# A nanobody against Cmr5

The starting design is a nanobody that lays its CDR2 and CDR3 loops across helices of Cmr5, a CRISPR type III-B/RAMP module-associated protein from Campylobacterales.

Target sequence: MSKARIEKYIPEAIKVLNASFSDGIIPKAYNGYISSFGASIVQSGLKPTLALFENKNAQTKEDKSYLSKLILKILPNTQGESLLYYVLENQAKEELLKEEIIDIAIALKLSIRTFKLKD

Starting nanobody: EVQLVESGGGVVQPGGSLRLSCAASGFTFSDSTLYWYRQAAGIERELIASIFISGFRKYVDSVKGRFTISRDNSENTMYLQMNSLRAEDTGLYYCAALQIGEGVFNEDDYWGQGTLVTVSS

In silico complex, binder last:
């Protein structure tokens, strides 16, 4: 079981959220985006999900690509601006990255709840 | 049946202390993130403190340094130690628990009925 695995990301997730939302207030839409992100990985796979979320032409209330940027900032030993490109550059370990990205997404969902949310 | 029962509320003077307890049953307490919320009259319920499964704690700024959340998994009980109480701390205090289910983003929220804290001279 991976509850300890998820919990190891909580402190970093909170640090990244504090740095990314300096007023301590997070758009409520990210709760739904995180859930959709996880469901899409299970249904459609990691790369199609990242392509969908990083789509520049999406008509959404908040920028879905910012979710994948938050995940990239939490993921250890990473650089760059696109989680999709990071995964494409590291395809040999895609299955391990998929599991780690899911764990980080769950940690984000638990962490975002501890912030004030706005519509 | 899931139950969360708060206790320890009461009337206290400014500068005083109270310790709230939240006794839990009917779910896996040790696998849950735990929260304290409060609600003043006419205001939306506000999260004030969180404690994660690992023991990592987070507080809102208005209570940092004054309030301490803790958990005792062997007794299925969460606590809130409240020091240096102020009039603005008056309200109904709720405990809550979030348990992540077996599915990737399934979770269950559980809530108590609240315990009243009144800080007045």
């Amino acid at each position: 079981m991976s509850k300890a695995r998820i919990e190891k990301y909580i402190p970093e997730a909170i640090k990244v959220l504090n740095a990314s939302f300096s007023d301590g207030i997070i758009p409520k839409a990210y709760n739904g985006y995180i859930s959709s992100f996880g469901a899409s990985i299970v249904q459609s796979g990691l790369k199609p999900t990242l392509a969908l979320f990083e789509n520049k032409n999406a008509q959404t209330k908040e920028d879905k690509s910012y979710l994948s940027k938050l995940i990239l900032k939490i993921l250890p030993n990473t650089q760059g601006e696109s989680l999709l490109y990071y995964v494409l550059e590291n395809q040999a370990k895609e299955e391990l990255l998929k599991e780690e990205i899911i764990d980080i997404a769950i940690a984000l969902k638990l962490s975002i709840r501890t912030f004030k949310l706005k519509d | 049946e899931v139950q969360l029962v708060e206790s320890g509320g009461g009337v206290v003077q400014p500068g005083g202390s109270l310790r709230l307890s939240c006794a839990a049953s009917g779910f896996t307490f040790s696998d849950s993130t735990l929260y304290w919320y409060r609600q003043a009259a006419g205001i939306e319920r506000e999260l004030i403190a969180s404690i994660f499964i690992s023991g990592f704690r987070k507080y809102v700024d208005s209570v940092k340094g004054r309030f301490t959340i803790s958990r005792d998994n062997s007794e299925n009980t969460m606590y809130l130690q409240m020091n240096s109480l102020r009039a603005e701390d008056t309200g109904l205090y709720y405990c809550a628990a979030l348990q992540i289910g077996e599915g990737v983003f399934n979770e269950d929220d559980y809530w108590g009925q609240g315990t009243l804290v009144t800080v007045s001279s």

Every structure and binding outcome here is computed, not measured. Numbering runs sequentially along each chain rather than following an antibody scheme.

In CDR2, binder F52 rests on target I10, I14, L110 and T114. In CDR3, binder F105 covers target I34, G38, A105 and I106, while binder E107 and D109 form salt bridges with target K109 and R113, respectively. Each candidate edits the running best, initially this nanobody.

## S50D

Problem: How does S50D in CDR2 fare?

Solution: It comes out behind in the prediction. Serine only grazes target T114, whereas aspartate presses against it, perhaps at the cost of partly burying a charge.

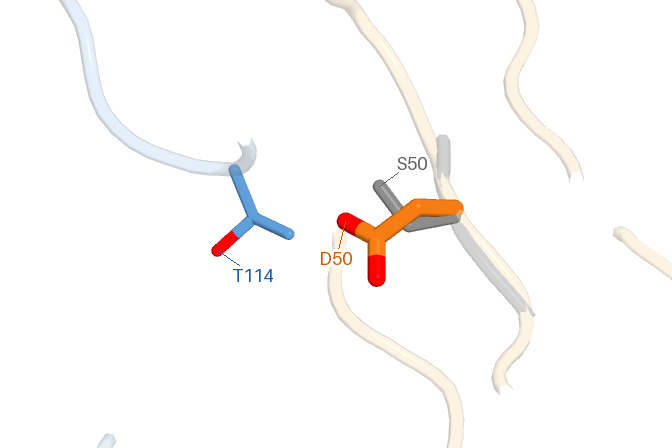
S50D beside target T114, with the old side chain gray, the new one orange and target residues blue. Here and below, any dashes link polar atoms that lie close in one sampled model; the text counts only contacts that most of the models share.

## K58N

Problem: What does K58N in CDR2 do?

Solution: Predicted binding is reduced. Lysine lies against target I14, T114 and F115 and hydrogen-bonds to the T114 backbone. Asparagine keeps only I14, probably lacking the reach for the rest.

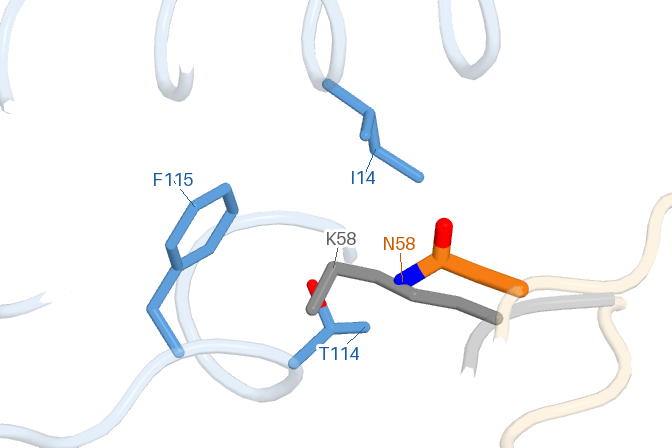
K58N with target I14, T114 and F115.

## D31Y

Problem: What follows from D31Y in CDR1?

Solution: The candidate is less likely to bind, by the model. Either residue touches target K3. Binder I100 gains a backbone hydrogen bond to K3, but binder S54 loses its packing against target E7, leaving the cause unclear.

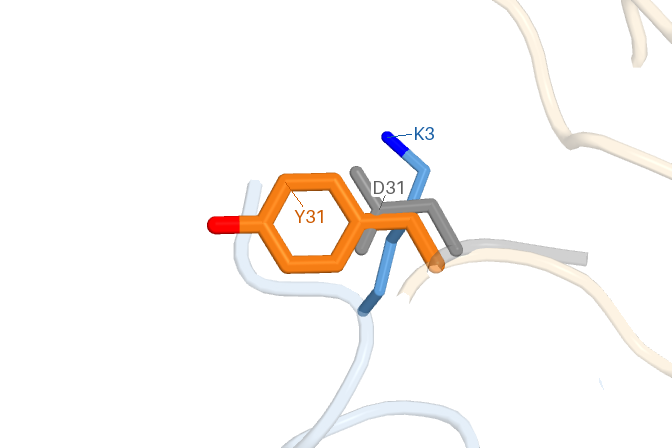
D31Y beside target K3.

## F52A

Problem: How does F52A in CDR2 compare?

Solution: It falls far behind in the prediction. Phenylalanine fills the largely nonpolar patch of target I10, I14, L110 and T114. With alanine, the model cannot place the nanobody reliably, suggesting that the ring is an anchor.

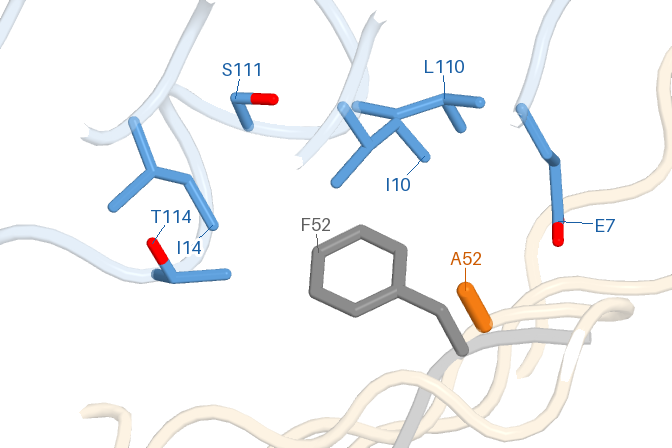
F52A among target I10, I14, L110 and T114.

## F52Y

Problem: What about F52Y, which adds a hydroxyl to the ring?

Solution: Predicted binding is greatly reduced, and again no dependable pose emerges. The patch around phenylalanine may lack room or a partner for the hydroxyl.

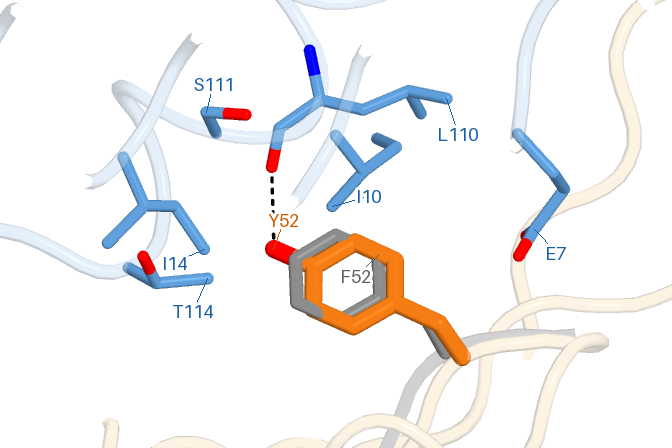
F52Y among target I10, I14, L110 and T114.

## I53A

Problem: What happens with I53A in CDR2?

Solution: It comes out ahead in the prediction and becomes the running best. Alanine still touches target E7, though the backbone hydrogen bond goes. Binder S50 now meets target T114, and binder F52 adds target S111, so a smaller residue may let the loop settle better.

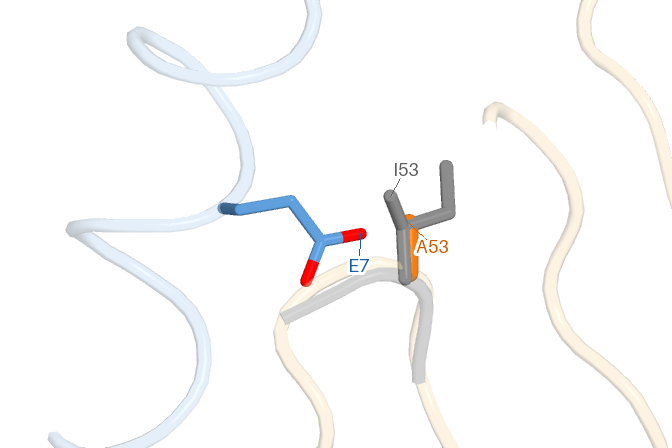
I53A beside target E7.

## I100L

Problem: How does I100L in CDR3 fare?

Solution: Predicted binding is essentially unchanged, and isoleucine stays. It touches target I106 and L110, while leucine keeps only L110. Similar nonpolar bulk appears to suffice.

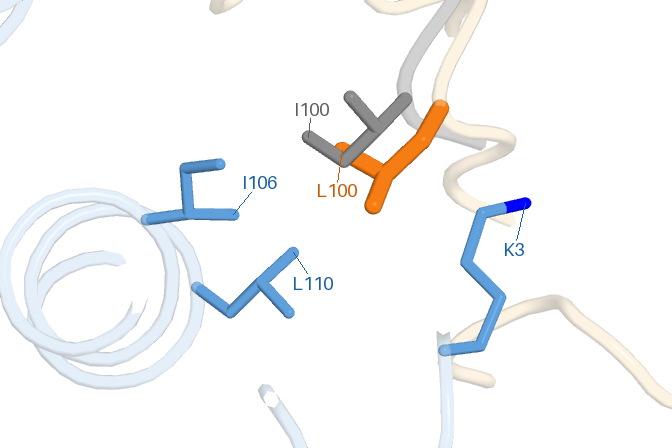
I100L with target K3, I106 and L110.

## K58D

Problem: What does the charge reversal K58D do?

Solution: By the model, binding is less likely. Aspartate retains target I14 but loses T114, F115 and the backbone hydrogen bond. Neutral asparagine did the same, which points to lost reach more than acquired negative charge.

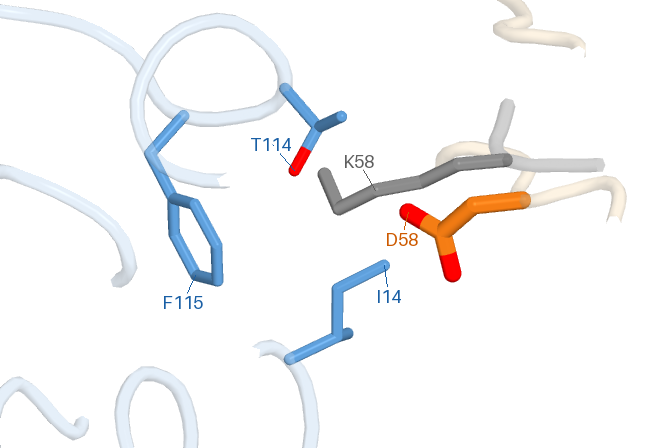
K58D with target I14, T114 and F115.

## G103E

Problem: What follows from G103E in CDR3?

Solution: Predicted binding is improved, and the edit is carried forward. Glycine has no lasting contact, and glutamate merely brushes target V42. The benefit may come from a loop adjustment: binder E102 gains a salt bridge with target R5 and contact with I106, while binder I100 reaches target K109.

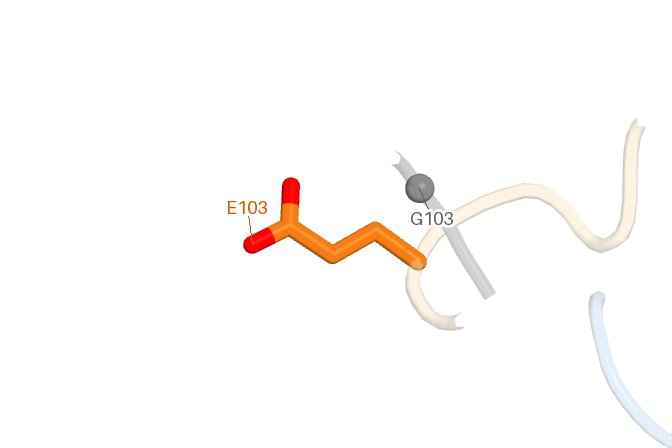
G103E, with no target residue near enough to draw.

## E107D

Problem: How does E107D in CDR3 compare?

Solution: This candidate trails in the prediction. Glutamate forms salt bridges with target K109 and R113, but the shorter aspartate pairs only with K109. The contacts just gained by binder I100 and E102 also disappear.

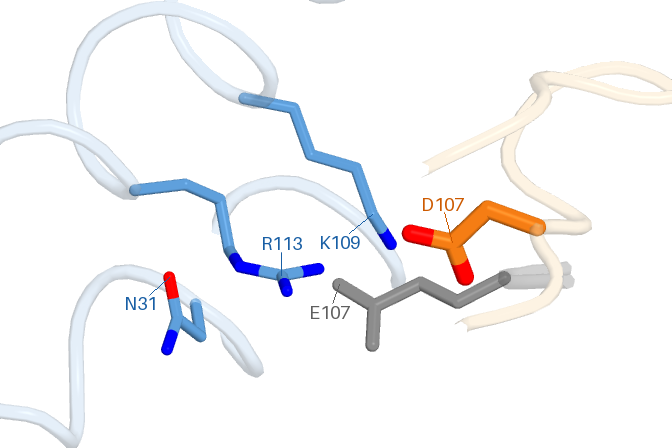
E107D with target N31, K109 and R113.

## A53N

Problem: What happens with A53N in CDR2?

Solution: Predicted binding drops sharply. Asparagine keeps contact with target E7 and restores the backbone hydrogen bond, yet binder E102 loses target R5 and binder F105 loses target I102. Extra bulk may shift how the nanobody sits.

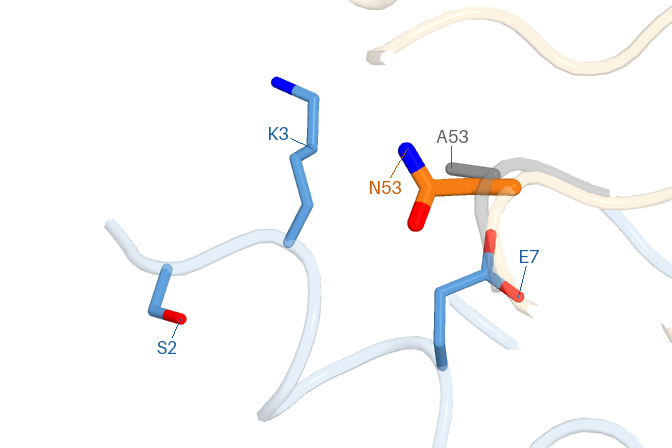
A53N with target S2, K3 and E7.

## I100E

Problem: What does I100E in CDR3 do?

Solution: The candidate is far less likely to bind, by the model. Packing against target I106, K109 and L110 gives way to a salt bridge with K3, and binder E102 loses target R5 and I106. An ion pair seems a poor substitute for nonpolar contact here.

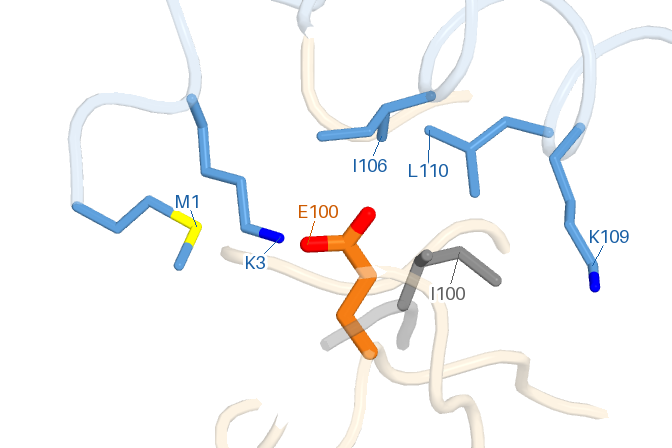
I100E with target K3, I106, K109 and L110.

## A53I

Problem: How does the reversion A53I fare with E103 in the binder?

Solution: It comes out far behind in the prediction. The backbone hydrogen bond to target E7 returns, but binder F52 loses target S111, and binder I100 loses target I106 and K109. As with asparagine, size seems to matter more than that bond.

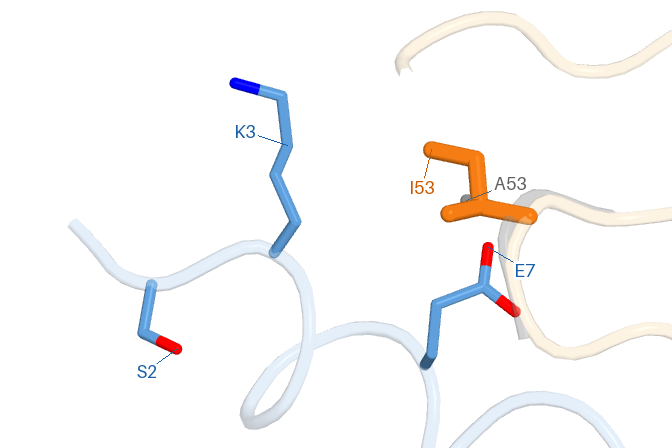
A53I with target S2, K3 and E7.

## F52I

Problem: What about F52I in CDR2?

Solution: Predicted binding is much reduced. Phenylalanine spans target I10, I14, L110, S111 and T114, whereas isoleucine leaves the pose uncertain. Hydrophobicity without the ring's shape appears insufficient.

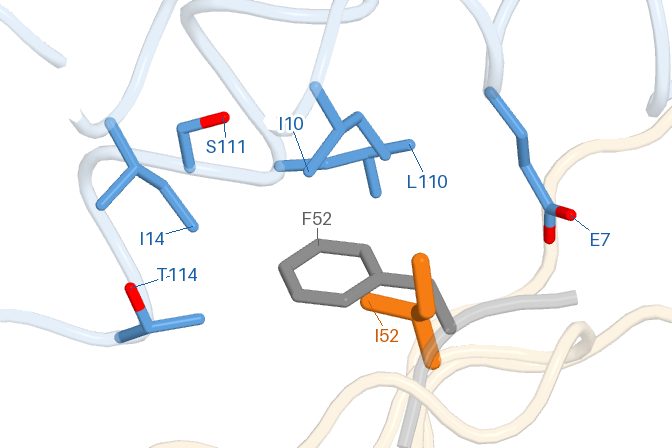
F52I among target I10, I14, L110, S111 and T114.

## E107W

Problem: What follows from E107W in CDR3?

Solution: The model puts it behind the running best. Tryptophan lies against target I106, K109 and L110 but forfeits the salt bridges to K109 and R113. Binder I100 loses target I106 and K109, possibly through crowding.

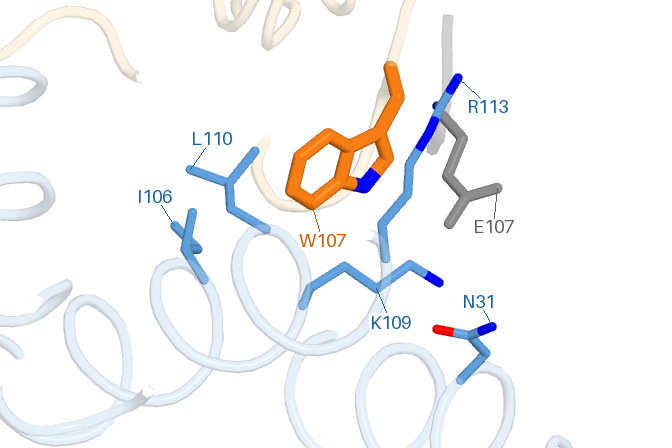
E107W with target I106, K109, L110 and R113.

## Y35L

Problem: How does Y35L in CDR1 compare?

Solution: It is more likely to bind, by the model, and is kept. Tyrosine leans on target R113, whereas leucine only skims R113 and T114. Binder E107 gains a hydrogen bond to target N31 but loses its salt bridge with K109, and binder F56 loses target I10. These contacts do not clearly explain the gain.

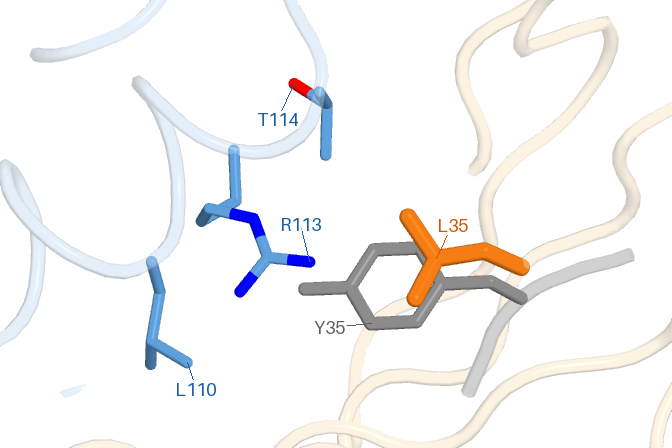
Y35L with target L110, R113 and T114.

## The design with Y35L, I53A and G103E

The overall best combines these edits and comes out far ahead of the start in the prediction, with a confidently modelled interface.

Final nanobody: EVQLVESGGGVVQPGGSLRLSCAASGFTFSDSTLLWYRQAAGIERELIASIFASGFRKYVDSVKGRFTISRDNSENTMYLQMNSLRAEDTGLYYCAALQIGEEVFNEDDYWGQGTLVTVSS

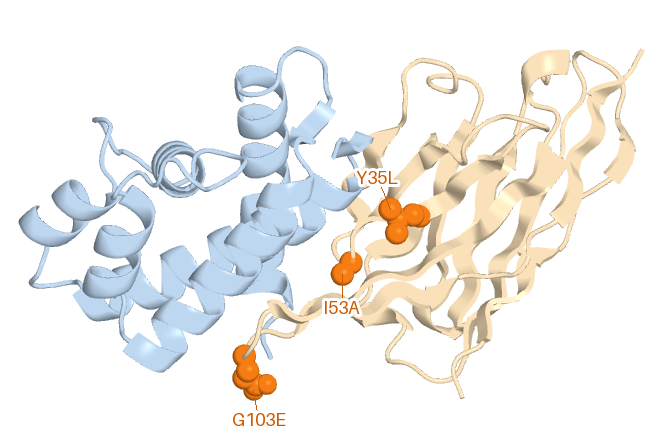
The final complex, with the target pale blue, the binder pale orange and the side chains changed by Y35L, I53A and G103E as orange spheres.

## What this target wants

In CDR2, the predictions favor phenylalanine at binder position 52, against the patch around target I10, I14 and L110. They also favor a small alanine at 53 and a long lysine at 58 that reaches the target T114 backbone.

In CDR3, they favor isoleucine or leucine at 100, glutamate at 103, and glutamate at 107 beside target K109 and R113. Binder F105 supplies nonpolar packing, and binder E102 and D109 pair with target R5 and R113, although these binder positions were not varied. In CDR1, leucine is preferred to tyrosine at 35.

The predictions argue most strongly against replacing binder F52, enlarging residue 53 or putting glutamate at 100. They also discourage shortening 58, aspartate or tryptophan at 107, aspartate at 50 and tyrosine at 31.